The target is a bacterial BolA family transcriptional regulator.

Target sequence: METKLREAFQPTRLVIENVSGRHAGHASSPGTGESHFNALVVSEHFQGKSRVLRHRMVYEVLAEEIAGPIHALSLTLLAPGED

Starting nanobody, numbered sequentially along the chain: QVQLVESVGGLVQPGDSLRLSCAASGPRADETSMAWFRQVPGKEREFVSHINAIGITKYADSVEGRFTISRDSAKRTVYLQMNTLAPEDTAAYYCAATRIFFIKDFPESDYDSWGQGTLVTVSS

Predicted starting complex, target first:
Amino acid sequence: METKLREAFQPTRLVIENVSGRHAGHASSPGTGESHFNALVVSEHFQGKSRVLRHRMVYEVLAEEIAGPIHALSLTLLAPGED
Amino acid sequence: QVQLVESVGGLVQPGDSLRLSCAASGPRADETSMAWFRQVPGKEREFVSHINAIGITKYADSVEGRFTISRDSAKRTVYLQMNTLAPEDTAAYYCAATRIFFIKDFPESDYDSWGQGTLVTVSS
């Protein structure tokens, strides 16, 4: 996840937080830690882009992770100067 | 906090259609992902349908092809069009919302805002 976001967006700020341990998470996938992530991405690539378009851009970059190991993903997607 | 208000449900016959709505209010209500769950008394809430902030929809296998989730252009109201209703669709239907962009398997614990529920009864 981190490598793909860095390659796609060259973020000026990138914070990825695994929050699975903070939630009384569903054990719907027994034997594996489910992956609830919060990702903050600050990138010039988001300048002038709507929130919907920013989310779509990240969805396309992370399609494999979304289809695979990520159980839940929350996004904060900003242009520089918006944070 | 997003607040959710469901429409009135109803009593219908097998094969009928019914449309539920859920109005969302509060800060950033248009940026949430929204869903419908249902519950038969004595059972856990089960996932029915989900629409995320970019309009991607998902359905439980039991309702796919019969139910359609949609959202108005202002993204403050979600609808559930229920076609070809059967007695097994009888339940309390709940609207739910979350700021989580992507959710796998749609566990109820990932939704942090809930409506009060509305009863749909399909006569047997």

All structures and binding changes described here were computed, with each variant judged by its predicted interface rather than by experiment.

The first variant made the nanobody replacements A29->V, D30->E and I103->M, and came out far ahead in the prediction. The starting design could not be placed reliably on the target, but this one could. In CDR1, E30 lay against target R51, perhaps helped by its longer acidic side chain, while V29 made no lasting contact. In CDR3, M103 grazed target H71 and A72. None could be credited alone, and all three entered the best design so far.

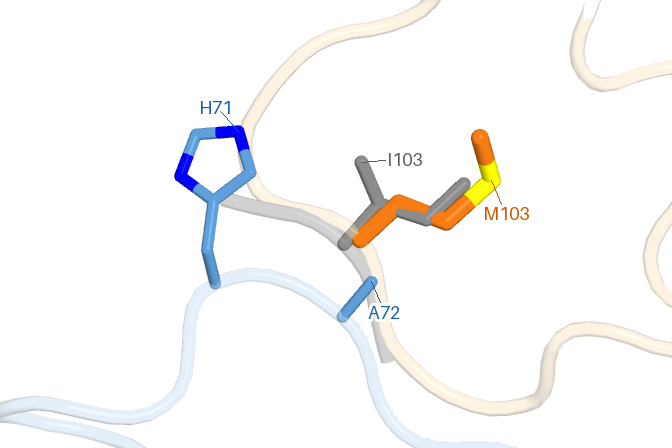
I103->M beside target H71 and A72, with the old side chain in gray, the new one in orange and target residues in blue. Dashes in these pictures mark polar contacts in a single prediction; the text follows the consensus of the predictions, so the two can differ.

With F101->L, M103->Q and D105->T in CDR3, the prediction put the variant far behind, and it was discarded. The binder's F101 had nestled against target H55, Y59 and L75 while hydrogen bonding to L73, backbone to backbone, and D105 had hydrogen bonded to target H71. No dependable binding arrangement remained. Leucine may have been too small to fill the ring's place, though the other replacements could have contributed.

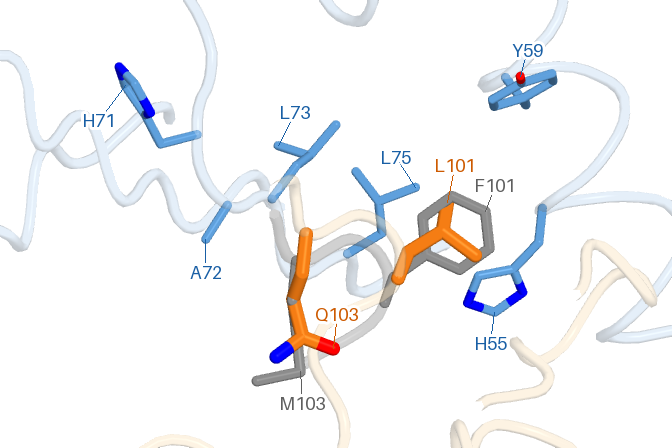
F101->L and M103->Q with target H55, Y59, H71, A72, L73 and L75.

T32->L in CDR1 and I56->M in CDR2 together came out ahead in the prediction, giving a new best design so far. Binder position 32 had no persistent target contact before or after, and M56 rested on target Y59 as isoleucine had. Flexible methionine might fit an aromatic face better, but the contacts did not explain the gain.

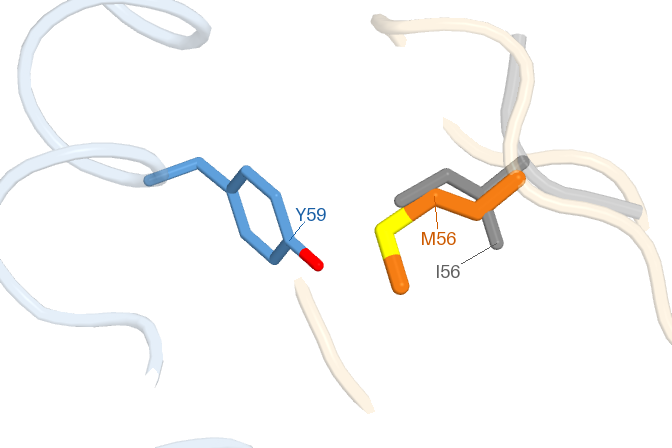
I56->M beside target Y59.

A variant carrying I54->P, R99->Y and F102->Y fell far behind in the prediction and was dropped, its position on the target now uncertain. In CDR2, I54 had sat against the target helix at H55, R56 and Y59. In CDR3, R99 had only brushed target S74, whereas F102 had contacted target I66 and made a second backbone hydrogen bond with L73. Proline could have distorted CDR2, and tyrosine's hydroxyl may have suited the nonpolar I66 site poorly.

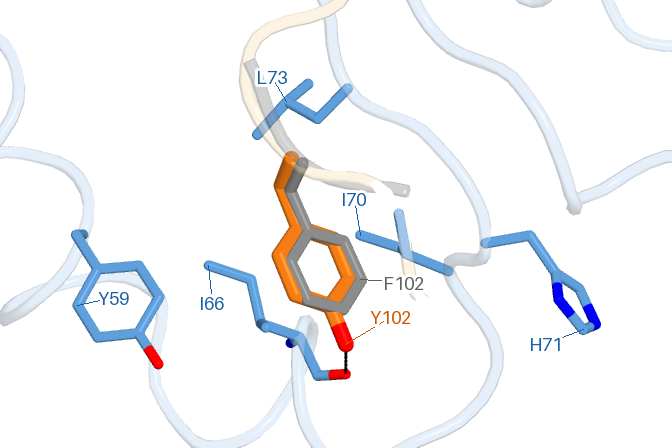
F102->Y among target Y59, I66, I70, H71 and L73.

M56->I, F102->L and D105->E also came out far behind in the prediction, with no reliable placement, and were not kept. They altered the binder side chains that met target Y59, I66 and H71, respectively. Isoleucine at 56 had supported a docked complex earlier, so that reversal alone seemed an unlikely explanation.

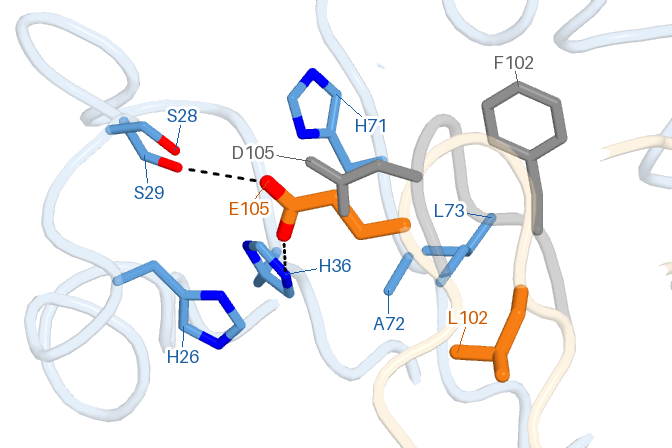
F102->L and D105->E in a view including target H36, H71, A72 and L73.

The CDR3 combination D105->Q, P107->Y and S109->H came out about level in the prediction, leaving the best design so far unchanged. Q105 gave up the hydrogen bond to target H71, and binder positions 107 and 109 had no stable target contact with either side chain. That hydrogen bond therefore looked dispensable.

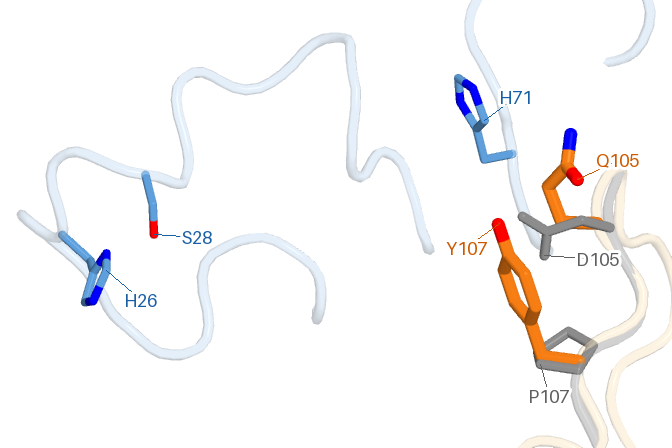
D105->Q and P107->Y with target H26, S28 and H71.

Introducing I100->P, F102->I and D105->K left the variant far behind in the prediction, and it was set aside. The binder's I100 had lightly touched target H36, A72, L73 and S74, and proline reached only the last two. I102 kept the I66 contact and backbone bond and also leaned on target L73, while K105 lost H71. Since glutamine had shed the H71 bond harmlessly, likelier causes were proline's backbone constraint, the missing ring at 102 or lysine's positive charge.

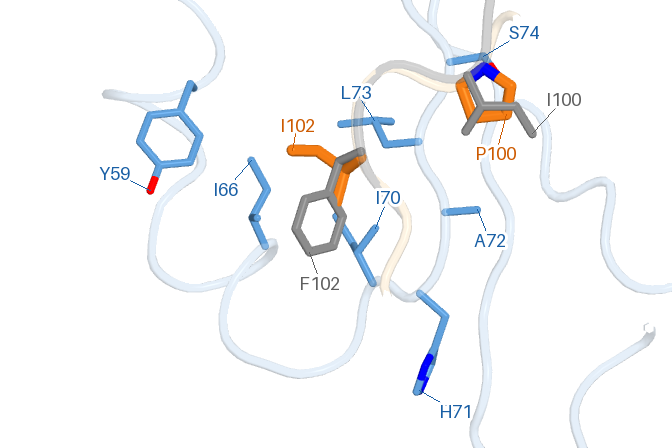
F102->I and I100->P with target Y59, I66, I70, H71, A72, L73 and S74.

The pair M56->V and I100->F came out far behind in the prediction and was not adopted. F100 pressed against target V19, H23, H36, A72, L73 and S74. The binder's F102 also gained target H71, and its D110 hydrogen bonded to target H36. In CDR2, however, V56 and I54 both lost target Y59, with I54 picking up V52. Valine may have been too short, or the new ring may have tilted the nanobody away from Y59.

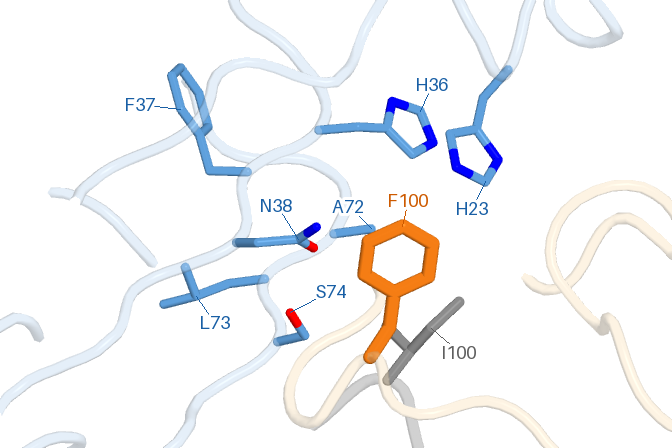
I100->F with target H23, H36, F37, N38, A72, L73 and S74.

For E30->A, A53->H and F102->Y, the prediction placed the variant far behind, and none was retained. In the best design so far, E30 now lay against target V52, which A53 in CDR2 just skimmed. The variant had no trustworthy docking. Histidine might have crowded V52, and tyrosine at 102 had again accompanied a lost placement, though never as the sole replacement.

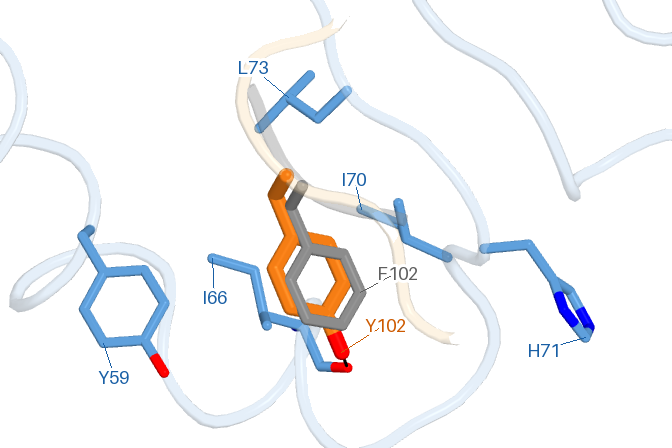
F102->Y with target Y59, I66, I70, H71 and L73.

F101->L and M103->Q returned alongside D105->R, and the variant came out far behind in the prediction. It too lacked a reliable placement and was discarded. Threonine and arginine at binder position 105 had given the same result, which pointed toward the shared replacements. Losing F101's broad contact with target H55, Y59 and L75 seemed more serious than losing M103's light one with H71 and A72.

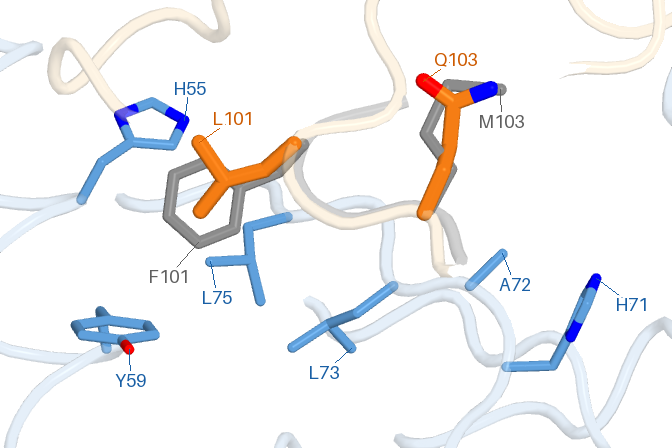
F101->L and M103->Q near target H55, Y59, H71, A72, L73 and L75.

Combining I54->V, F101->Y and S109->D put the variant far behind in the prediction, without a settled position, so it went no further. The binder's S109 had made no regular contact, but I54 and F101 had both rested on target H55 and Y59. Shortening one and adding a hydroxyl to the other plausibly spoiled their shared fit.

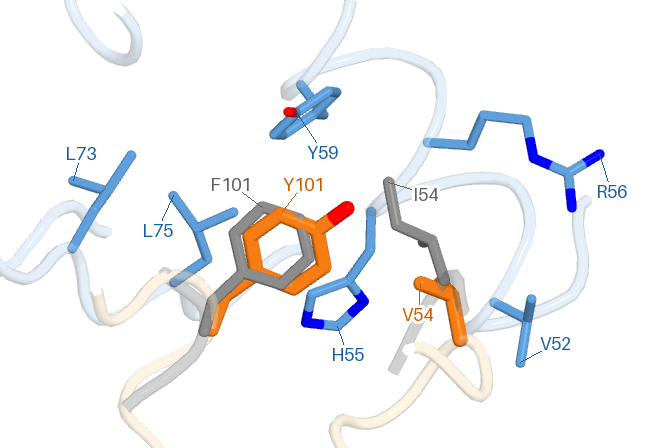
F101->Y and I54->V with target V52, H55, R56, Y59, L73 and L75.

I54->R, I100->F and D105->E came out far behind in the prediction and were likewise dropped. R54 left target H55, R56 and Y59 and merely grazed V52, possibly repelled by R56, while E105 only brushed target H71. F100 made the same broad contacts as before, and the F102 and D110 gains recurred. Meanwhile, binder E31, M56 and F101 lost target H55, Y59 and L75, respectively. In both F100 variants, extra contact near target H36 came with less contact on the helix.

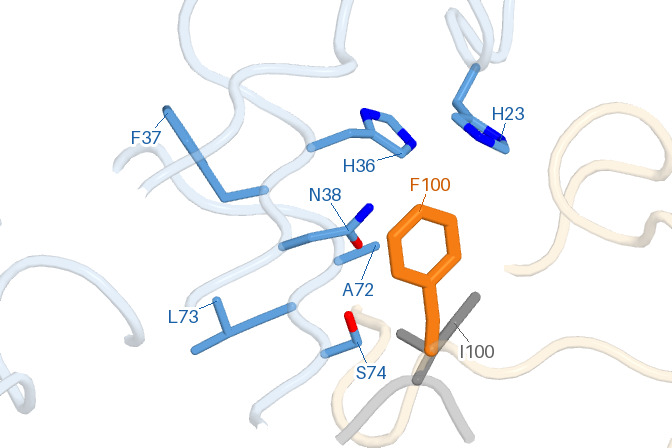
I100->F among target H23, H36, F37, N38, A72, L73 and S74.

A variant with F102->L, K104->T and D105->Y came out behind in the prediction and was not carried forward. L102 kept its backbone bond and contacted target Y59, I66 and L73, so leucine here did not itself prevent docking. The binder's K104 had hydrogen bonded to the target backbone at I66, G68 and I70. Threonine lost those bonds, presumably lacking the reach, though it still bonded to target H71. Y105 lay against H71 without a hydrogen bond. New contacts from binder R28 and E30 to target R51, including an E30 salt bridge, and from M103 to H71 did not make up the difference.

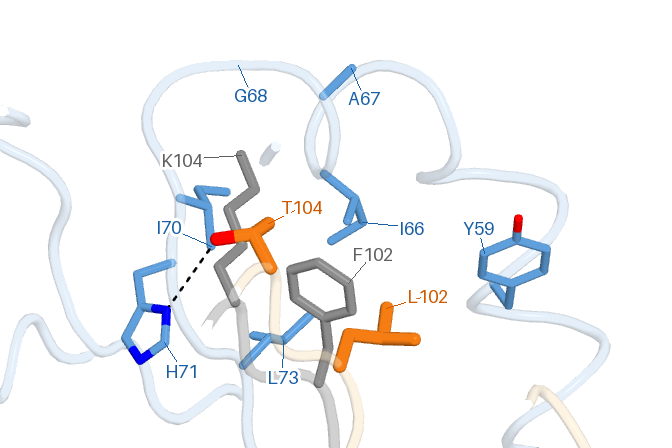
K104->T and F102->L with target Y59, I66, A67, G68, I70, H71 and L73.

With R28->L, D105->S and D110->W, the variant came out ahead in the prediction and became the best design so far. In CDR1, L28 lightly touched target R51, where arginine had made no lasting contact. S105 preserved the hydrogen bond to target H71. In CDR3, D110 had had no regular partner, whereas W110 hydrogen bonded to target H23 and lay against H23, H71 and A72. Its broad ring and NH donor made tryptophan the likeliest contributor, although it was not tested alone.

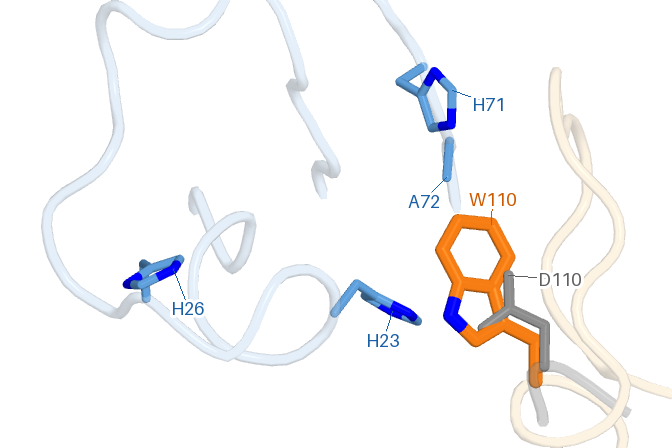
D110->W with target H23, H26, H71 and A72.

Reverting three positions with E30->D, M103->I and W110->D sent the variant far behind in the prediction, so the reversals were discarded. The binder's E30, by then back against target R51, gave way to an aspartate that only grazed V52. I103 skimmed target H71 and A72 as methionine had, and D110 kept just a faint contact with target H23. This supported a role for the larger side chains at 30 and 110 without separating them.

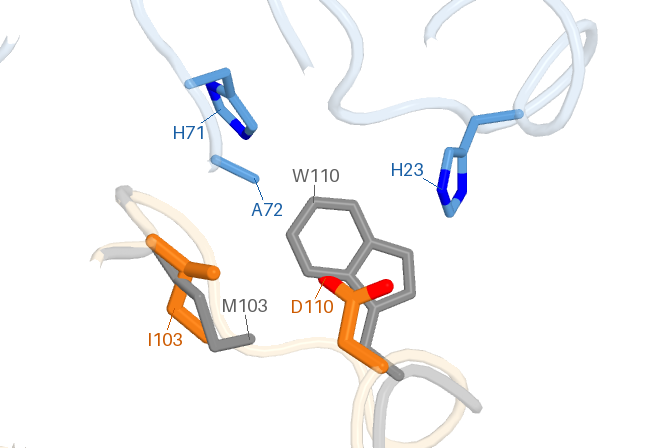
W110->D and M103->I beside target H23, H71 and A72.

M56->W with F101->V came out far behind in the prediction and could not be positioned reliably, so neither was kept. Both binder positions had met target Y59. Tryptophan may have been too bulky there, and valine too small to span target H55, Y59 and L75.

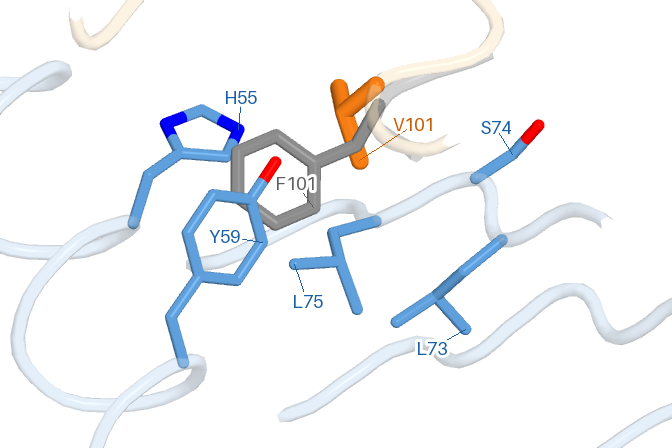
F101->V with target H55, Y59, L73, S74 and L75.

The best design overall carried R28->L, A29->V, D30->E, T32->L, I56->M, I103->M, D105->S and D110->W. It came out far ahead of the start in the prediction, with a confidently modelled interface.

Final sequence: QVQLVESVGGLVQPGDSLRLSCAASGPLVEELSMAWFRQVPGKEREFVSHINAIGMTKYADSVEGRFTISRDSAKRTVYLQMNTLAPEDTAAYYCAATRIFFMKSFPESWYDSWGQGTLVTVSS

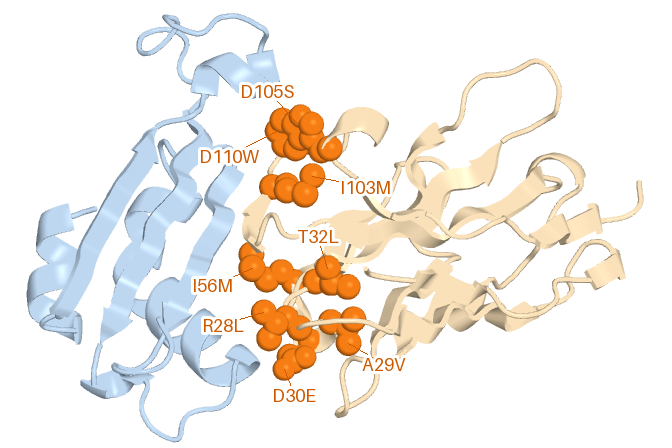
The whole final complex, with the target in pale blue, the binder in pale orange and side chains that differ from the start as orange spheres.

Although replacements were always tested in groups, the predictions favored a consistent pattern. At its centre, the binder's CDR3 paired backbones with target L73 and H71. Phenylalanine at 101 covered target H55, Y59 and L75, and another at 102 met I66. A long lysine at 104 reached the target backbone at I66, G68 and I70, and tryptophan at 110 engaged target H23, H71 and A72. Serine at 105 bonded to H71, though that bond appeared optional.

On the target helix, the predictions favored medium-sized hydrophobic side chains, with binder I54 against H55, R56 and Y59, and M56 against Y59. They also favored glutamates at binder positions 30 and 31 beside target R51, with E31 forming a salt bridge.

They disfavored variants that shrank either phenylalanine or gave it a hydroxyl, shortened K104, replaced I54, put valine or tryptophan at 56, or exchanged I100 for proline or phenylalanine. Added contacts accompanied a predicted gain when the existing hold on the target's helix and strand was preserved.